Target: the bulb-type lectin domain of LECRK4, a G-type lectin S-receptor-like serine/threonine-protein kinase from Oryza sativa subsp. indica.

Target sequence: QNISLGTSLTTQGPNNAWLSPSGDFAFGFRPIDGNSSFYLLAIWFNKISDKTATWYAKTSEQEPQPIQVPSGSILQFTSTGVLSLRDPTNREVWNPGATGAPYASMLDTGNFVIAAAGGSTISWETF

Starting antibody Fv, numbered sequentially along each chain: VH: QVQLVQSGAEVKKPGASVKVSCKGSGYTFTINDIHWVRQAPGQRLEWIGEIFTGFGSAKYNQKFKGRVTLTVDISASTAYMELSSLRSEDTAVYYCARQGFGEEGTTYLDIWGQGTLVTVSS VL: DVVMTQSPLSLPVTPGEPASISCRSSQSLYLIRYGSLLNWYLQKPGQSPQLLIYGVSNRASGVPDRFSGSGSGTDFTLKISRVEAEDVGVYYCMQMLYLPFTFGQGTKVEIK

Backbone model:
């Protein structure tokens, strides 16, 4: 299923992840190990109890570090086709750089994709 | 000015329930989470749980899970803590507190209610 | 649960003298980009707790600069450079990285 413009995920709400069609994979907010009040933005195996992450967002520094956000953070797929992660102070902490996307998808392959403008190709993906 | 105002003291018998209210004012109630913390006489502060006021979903200290329920009435800007199956060791002052954020996104409890004494005695 | 251990538990002080309170956590509270998720509260007699220091070393609004915090990871210190009569009360450290959030035992500061 495609993720529509104007949708969002939150750390505390009922909508904290987008699932692949089978439900095998989830893209969203996953607590850091040890029952933390901070989260990764991650893809994980959704049907196992460990929720093992296969991918997580990292900083763009020379030595990339996991992006870790407090409770109250939001991931928005904006009306202009931008995917943006903001902390509770409204600072953008991660953005994959895609613009003008008509939709995004969490695929049953374990890949999260953002469609290119025009909708027929991929502009960004987690693979 | 930002305030949290709690309901008044309660005296309860063992086995009863108590519901403490916490009304927020001076800010947009749905932006900040509300935490509940208690302090038994002579004891340290103890975290009970938090409620995400924008969604009404809660997280609990496992010690209290099954006996505590946190709820919110957004239209009244009021959070509630209900503790059931009361025991004498539940005698304490119960506080609500608002979660704030630093410029870096660090978290803390910045505004506290005045506290509500709950006394459980036979 | 993360255990927070304060020392000393009782601290009688002479006005104008410095005071130092130690807080140790059973696990590291350090998180990259956020530092250590350790806060200090003061509960004055008959009052609710009030935020004093957040994120180890940041003074809350209205807190005098005689209060300072330091530390990293598992070991933290609150210092009062010159204790005043209004500083009496119980000081608590609190960690806010791991659920359930936990407080230290408290340090009662009083004038001797």
């Amino acid at each position: 299923q495609n993720i529509s413009l104007g949708t969002s995920l939150t750390t505390q709400g009922p909508n904290n992840a987008w699932l692949s069609p089978s439900g095998d994979f989830a893209f969203g907010f996953r607590p850091i190990d040890g029952n933390s009040s901070f989260y990764l933005l991650a893809i994980w195996f959704n049907k196992i109890s460990d929720k093992t992450a296969t991918w997580y967002a990292k900083t763009s520094e020379q030595e990339p570090q996991p992006i870790q956000v407090p409770s109250g953070s939001i991931l928005q797929f904006t009306s202009t086709g931008v995917l943006s992660l903001r902390d509770p102070t409204n600072r953008e902490v991660w953005n994959p750089g895609a613009t003008g996307a008509p939709y995004a998808s969490m695929l049953d392959t374990g890949n999260f994709v953002i469609a290119a403008a025009g909708g027929s190709t991929i502009s960004w993906e987690t693979f | 000015q930002v305030q949290l105002v709690q309901s008044g003291a309660e005296v309860k018998k063992p086995g009863a329930s108590v519901k403490v209210s916490c009304k927020g004012s001076g800010y947009t109630f749905t932006i900040n989470d509300i935490h509940w913390v208690r302090q038994a006489p002579g004891q340290r502060l103890e975290w009970i749980g938090e409620i995400f006021t924008g969604f009404g979903s809660a997280k609990y200290n496992q010690k209290f899970k099954g006996r505590v329920t946190l709820t919110v009435d957004i239209s009244a800007s009021t959070a509630y803590m209900e503790l059931s199956s009361l025991r004498s060791e539940d005698t304490a002052v119960y506080y609500c507190a608002r979660q704030g954020f630093g410029e870096e996104g660090t978290t803390y409890l910045d505004i506290w209610g005045q506290g509500t004494l709950v006394t459980v005695s036979s | 649960d993360v255990v927070m251990t304060q020392s000393p538990l009782s601290l009688p002080v002479t006005p104008g003298e410095p005071a130092s309170i130690s807080c140790r956590s059973s696990q590291s509270l350090y998180l990259i980009r956020y530092g250590s998720l350790l806060n200090w509260y003061l509960q004055k007699p008959g009052q609710s707790p009030q935020l004093l220091i957040y994120g180890v070393s940041n003074r809350a609004s209205g807190v005098p600069d005689r209060f300072s915090g330091s530390g990293s990871g598992t070991d933290f210190t609150l210092k009062i450079s010159r204790v005043e009569a209004e500083d009496v009360g119980v000081y608590y450290c609190m960690q806010m990285l791991y659920l359930p959030f936990t407080f230290g035992q408290g340090t009662k500061v009083e004038i001797k």

All structures and changes in binding were predicted, not measured.

## Trial 1: VH F52N

In the VH F52N variant, the predicted interaction with the target was weakened. Phe52 in CDR-H2 had packed against target Gln12. Asparagine still touched Gln12 and added hydrogen bonds to it, but VL packing against target Ser36, Phe38 and Gln65 was lost. The polar gains apparently did not make up for the ring and that packing. The starting design remained the running best.

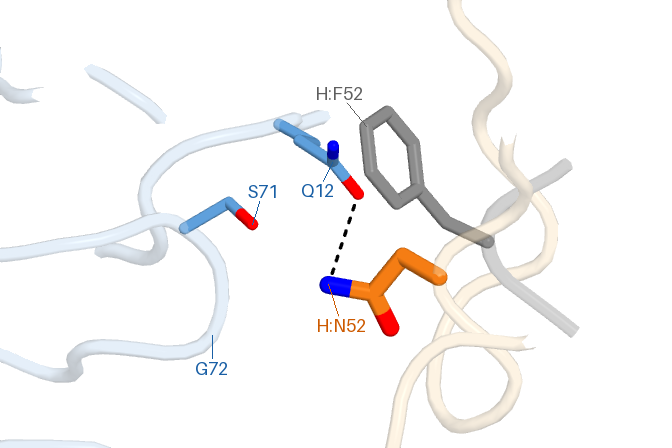
VH F52N, with the old side chain in gray, the new one in orange, and target Gln12, Ser71 and Gly72 in blue. Each close-up shows one of several predicted models, with close polar atoms joined by dashes; a bond that most other predictions lack is treated as absent in the text.

## Trial 2: VH T53P + G100V + F101Y

With VH T53P + G100V + F101Y, the binder was predicted to grip the target better, and it became the running best. In CDR-H3, Phe101 had rested against target Pro70 and Pro88. Tyrosine kept the Pro88 contact and hydrogen-bonded to the backbone of target Ser71. VH positions 53 and 100 made no consistent contact before or after, though proline and valine may have stiffened their loops. No single mutation could be credited.

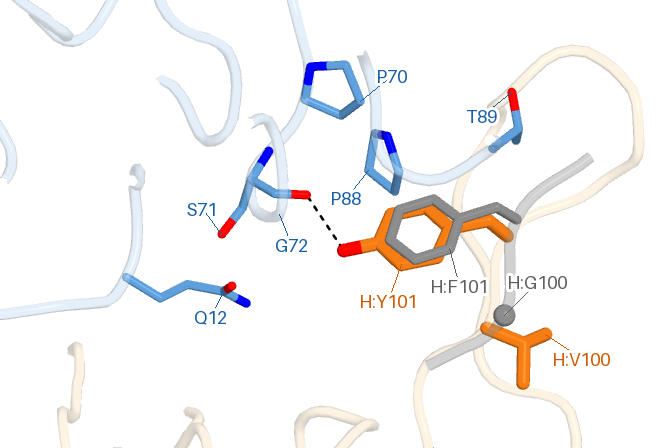
VH F101Y + G100V near target Pro70, Ser71 and Pro88.

## Trial 3: VH Y101V

For VH Y101V, the predicted call was essentially unchanged binding. Valine retained the packing against target Pro88 but lost the hydrogen bond to target Ser71, and VH Glu104 lost its bonds to target Arg91. This suggested that nonpolar contact with the proline could suffice here. The running best kept tyrosine.

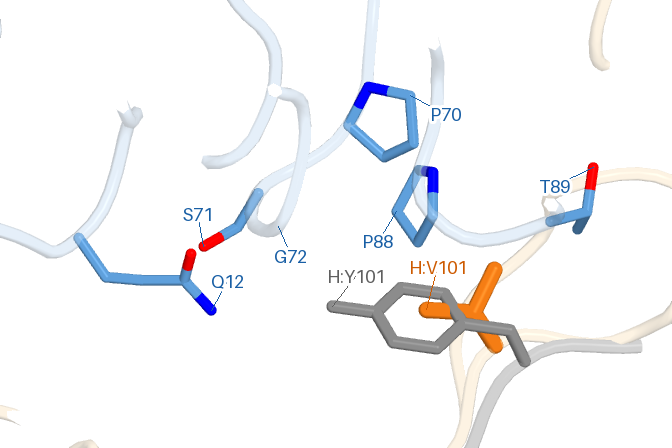
VH Y101V near target Pro70, Ser71 and Pro88.

## Trial 4: VH Q99E + VL L97F

In the VH Q99E + VL L97F variant, the predicted interaction was greatly weakened, and both mutations were dropped. VH Gln99 had made no consistent contact, whereas VL Leu97 in CDR-L3 had touched target Phe38 and bonded through its backbone to target Ser36 and Ser37. The variant could not be placed reliably on the target, leaving the roles of charge and bulk unresolved.

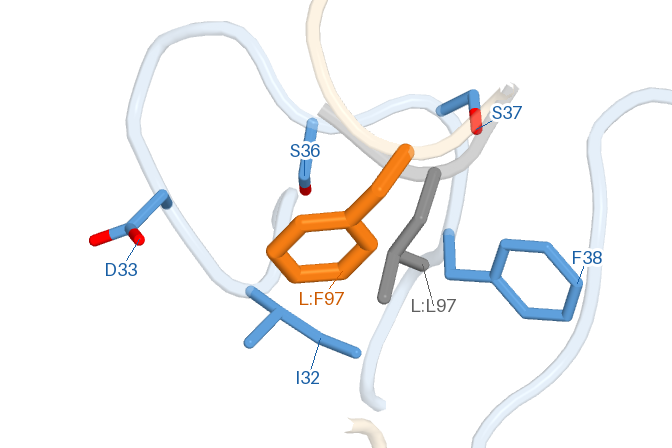
VL L97F near target Ile32, Ser36, Ser37 and Phe38.

## Trial 5: VH K59L + VL L37M + VL Y98H

With VH K59L + VL L37M + VL Y98H, the modelled grip was far worse, and none was kept. VH Lys59 had hydrogen-bonded to target Tyr39, VL Leu37 had touched target Phe38, and VL Tyr98 had lain against target Gly34 and Ser36. A leucine side chain cannot replace the lysine's hydrogen bond, but with several changes and no trustworthy bound structure, that was only one possible cause.

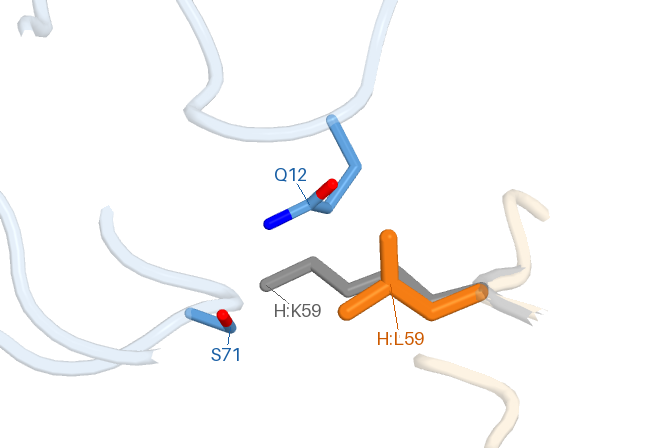
VH K59L near target Gln12 and Ser71, with the old binder laid onto the new pose.

## Trial 6: VH F55N

For VH F55N, the prediction was reduced binding. Phe55 in CDR-H2 had covered target Gln12, Gly13 and Pro14, whereas asparagine offered only a hydrogen bond to the Gln12 backbone. A broad ring probably suited this glycine-proline surface better than a small amide did, and the running best kept it.

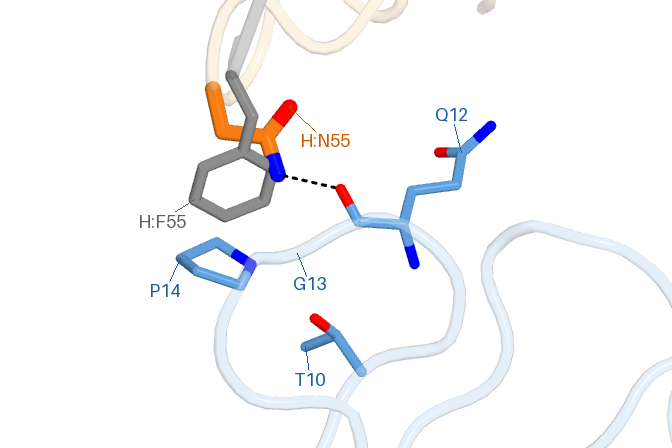
VH F55N beside target Thr10, Gln12, Gly13 and Pro14.

## Trial 7: VL Y98L

In the VL Y98L variant, the computed interaction was weakened, so tyrosine stayed. Both side chains at this CDR-L3 position packed against target Gly34 and Ser36, leaving no clear local explanation. Farther away, VH Asp33 lost its hydrogen bond to target Gln12 and VH Glu104 released target Arg91, which may have reflected a shift in how the Fv sat.

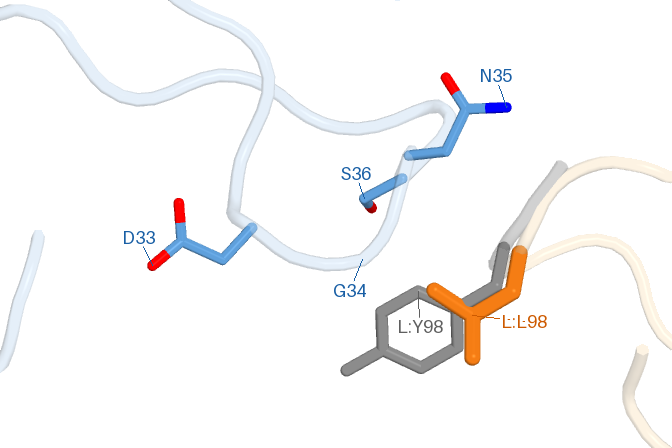
VL Y98L beside the target stretch from Asp33 to Ser36.

## Trial 8: VL I32T + R33W

With VL I32T + R33W, the binder was predicted to grip less well, and the pair was discarded. In CDR-L1, threonine preserved isoleucine's contact with target Gln65, while tryptophan lay against target Thr59 instead of target Arg91, which the arginine had touched. Polarity, charge and size all changed together, and the contacts did not identify a cause.

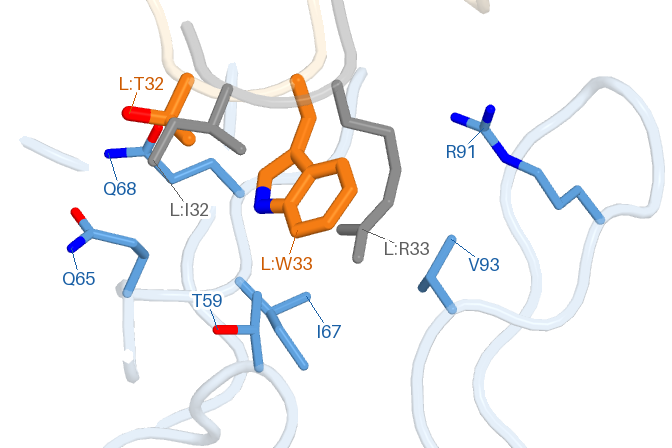
VL I32T + R33W near target Thr59, Gln65 and Arg91.

## Trial 9: VH D33N + Y101F

The predicted call on VH D33N + Y101F was reduced binding, and neither was retained. Asn33 in CDR-H1 hydrogen-bonded to target Gln12 as aspartate had. VH Phe101 gave up the bond to target Ser71 and packed against target Pro70 and Pro88. Since valine had lost the same bond without a penalty, the missing hydroxyl was an incomplete explanation; removing the aspartate's charge may also have mattered.

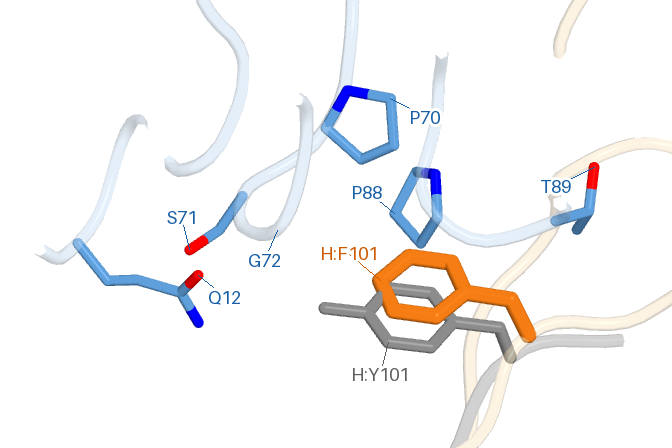
VH Y101F near target Pro70, Ser71 and Pro88.

## Trial 10: VH F52S + VL Y98R + VL F101T

In the VH F52S + VL Y98R + VL F101T variant, the predicted interaction was severely weakened, and the set was dropped. The original rings had packed against target Gln12, Gly34 and Ser36, and Ser37, respectively. Replacing them with polar side chains plausibly stripped packing from both chains at once, although no dependable complex emerged to show this.

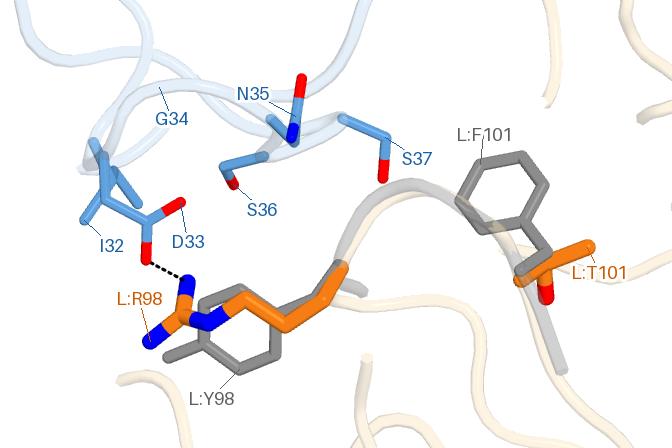
VL Y98R + F101T beside the target stretch from Ile32 to Ser37.

## Trial 11: VL L97F

With VL L97F alone, the predicted grip was worse, and leucine stayed. Phenylalanine kept the contacts with target Ser37 and Phe38 and added packing against target Ile32 and Ser36, but lost the backbone hydrogen bond to Ser36. Its bulk may have disturbed the fit between the loops. The milder loss than in trial 4 suggested that VH Q99E had added to the damage there.

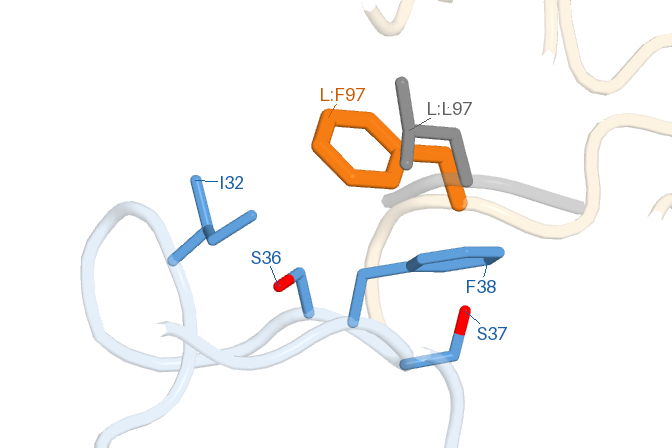
VL L97F against target Ile32, Ser36, Ser37 and Phe38.

## Trial 12: VH S57T + Y108F

For VH S57T + Y108F, the prediction was enhanced binding, and both entered the running best. Thr57 in CDR-H2 kept serine's hydrogen bond to the backbone of target Gln12, while position 108 in CDR-H3 had no lasting contact in either form. VH Glu104 lost its salt bridge to target Arg91. The contacts did not explain the gain, though either mutation might have steadied its loop.

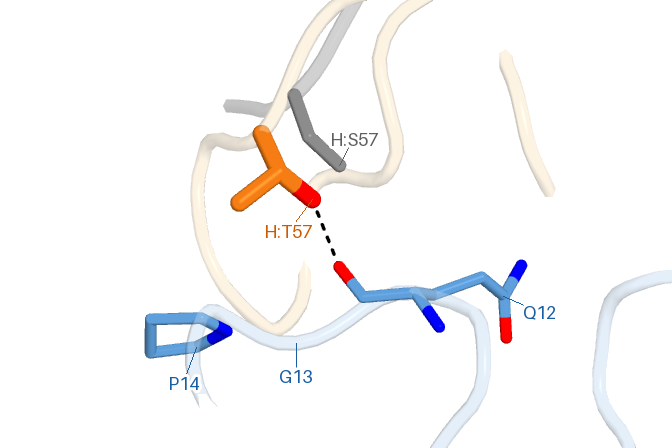
VH S57T beside target Gln12, Gly13 and Pro14.

## Trial 13: VH G102H + VH E103D + VL Y34S

In the VH G102H + VH E103D + VL Y34S variant, the modelled interaction was weakened, and none was carried forward. VL Tyr34 had packed against target Phe38 and Pro70 and hydrogen-bonded to target Asp87; serine merely grazed Phe38. VH His102, like glycine, only brushed target Thr89, while VH Asp103 turned a marginal contact into a salt bridge with target Arg91. Losing the tyrosine seemed the likeliest cost, but was not tested alone.

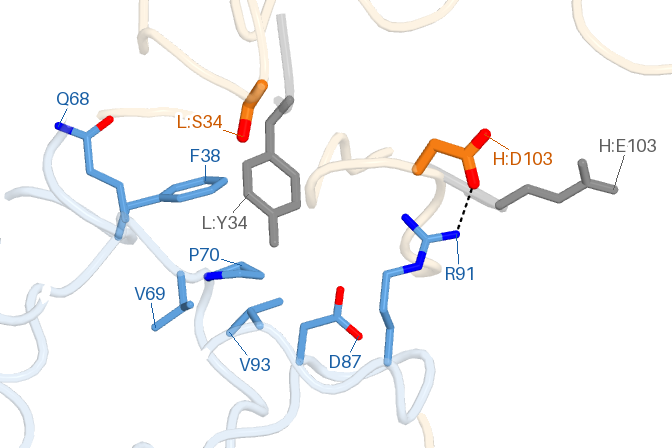
VL Y34S + VH E103D near target Phe38, Pro70, Asp87 and Arg91.

## Trial 14: VH G54E + VH Y101F + VL R33G

With VH G54E + VH Y101F + VL R33G, the computed grip was worse, and the running best stood. VH position 54 still had no regular contact, and VL position 33 went from skimming target Val93 to skimming target Arg91. VH Phe101 kept target Pro88 and traded the bond to target Ser71 for packing against target Pro70 and Thr89. Removing one glycine and introducing another could have altered the loops, but the effects were inseparable.

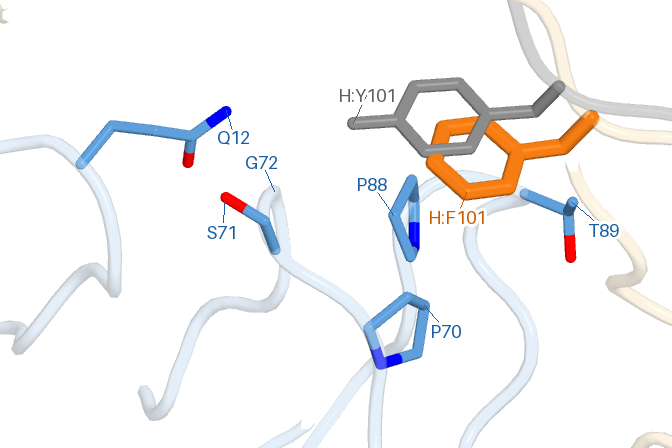
VH Y101F near target Pro70, Ser71, Pro88 and Thr89.

## Trial 15: VL L37F

The predicted call on VL L37F was enhanced binding, making this the running best. Leu37 in CDR-L1 had touched target Phe38, whereas phenylalanine met target Pro70. Aromatic rings often pack well against proline, which may have helped. New packing also joined VH Phe55 to target Thr10, VH Thr57 to target Pro14 and VL Leu31 to target Gln68. Together these apparently outweighed lost VH hydrogen bonds to target Gln12, Ser71 and Arg91.

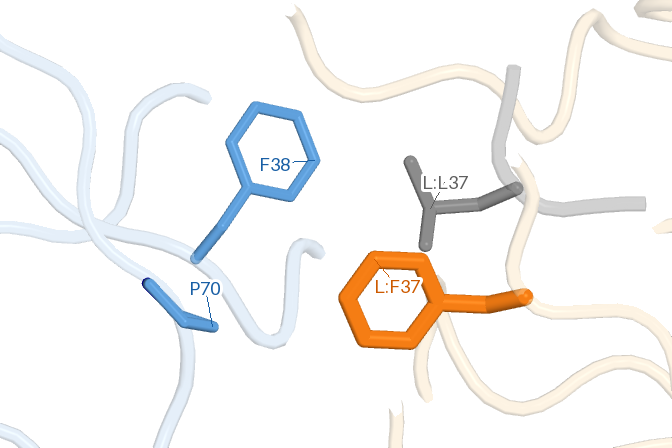
VL L37F beside target Phe38 and Pro70.

## Trial 16: VH E104Q

In the VH E104Q variant, the predicted interaction was preserved. Glu104 in CDR-H3 by now only brushed target Thr89, and glutamine did likewise, so the negative charge appeared dispensable. The running best retained glutamate.

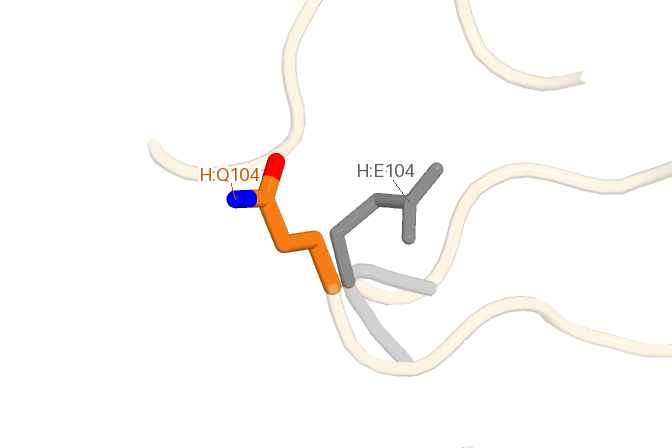
VH E104Q, with no target residue close enough to be drawn.

## Trial 17: VL Y34W

With VL Y34W, the binder was predicted to grip far worse, and tyrosine stayed. This CDR-L1 tyrosine had packed against target Pro70 and Asp87 and hydrogen-bonded to target Asp87 and Arg91. Tryptophan is larger and lacks the hydroxyl, so it probably could not reproduce that fit, although its bound arrangement was too uncertain to interpret.

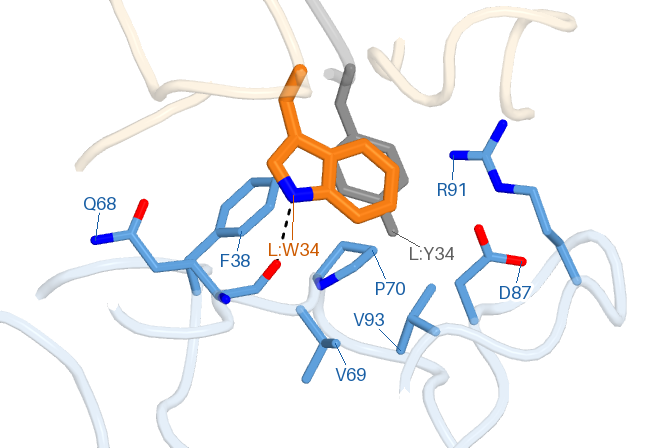
VL Y34W near target Phe38, Pro70, Asp87 and Arg91.

## Trial 18: VH E104N

For VH E104N, the prediction was reduced binding, and glutamate stayed. Asparagine grazed target Thr89, as glutamate had, and also target Arg91. Because glutamine had been tolerated, charge loss alone was an unlikely cause. The shorter residue may have shifted the binder: VH hydrogen bonds to target Gln12 and Ser71 returned, but CDR-H2 lost some packing against target Thr10, Gln12 and Pro14.

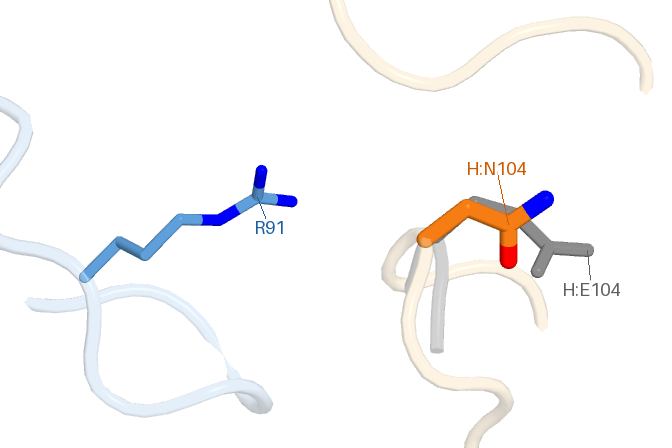
VH E104N near target Arg91.

## The final design and what the target wants

The overall best came from trial 15 and carried VH T53P + S57T + G100V + F101Y + Y108F with VL L37F. Its predicted binding was far better than that of the starting design, and its interface was modelled with confidence.

Final sequence: VH: QVQLVQSGAEVKKPGASVKVSCKGSGYTFTINDIHWVRQAPGQRLEWIGEIFPGFGTAKYNQKFKGRVTLTVDISASTAYMELSSLRSEDTAVYYCARQVYGEEGTTFLDIWGQGTLVTVSS VL: DVVMTQSPLSLPVTPGEPASISCRSSQSLYLIRYGSFLNWYLQKPGQSPQLLIYGVSNRASGVPDRFSGSGSGTDFTLKISRVEAEDVGVYYCMQMLYLPFTFGQGTKVEIK

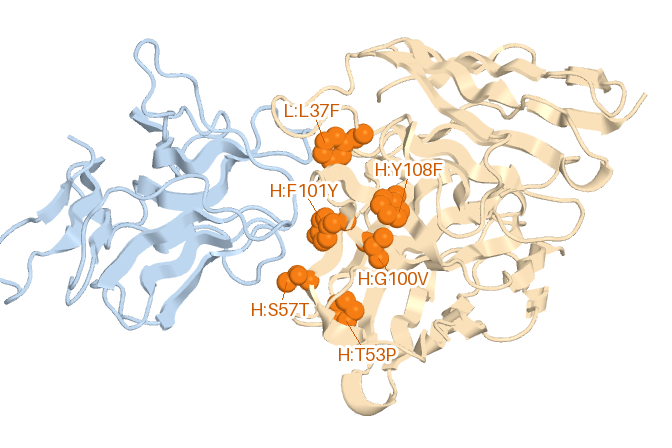
The final complex, with the target in pale blue, the binder in pale orange and the side chains that differ from the start as orange spheres.

Along the target stretch from Thr10 to Pro14, the predictions favored aromatic packing by VH Phe52 and Phe55, with a small hydroxyl-bearing residue at VH 57 bonding to the target Gln12 backbone. VH Lys59 supplied a hydrogen bond to target Tyr39, though it was never changed alone.

From target Asn35 to Phe38, they favored a close fit with CDR-L3. VL Leu97 and Leu99 paired backbone to backbone with target Ser37 and Asn35, while VL Tyr98 and Phe101 provided packing. Leucine was preferred to phenylalanine at VL 97, and tyrosine to leucine at VL 98.

Around target Pro70, the favored design placed VL Leu31, Phe37 and Tyr34, the last also hydrogen-bonding to target Asp87 and Arg91. Target Pro88 accepted either tyrosine or valine at VH 101, and a salt bridge to target Arg91 appeared unnecessary.

The predictions argued against trading the CDR-H2 rings for small polar residues, even when hydrogen bonds were gained. They also disfavored tryptophan at VL 34 and asparagine at VH 104. Serine at VL 34 and glutamate at VH 99 warranted caution, although each was seen only in combination.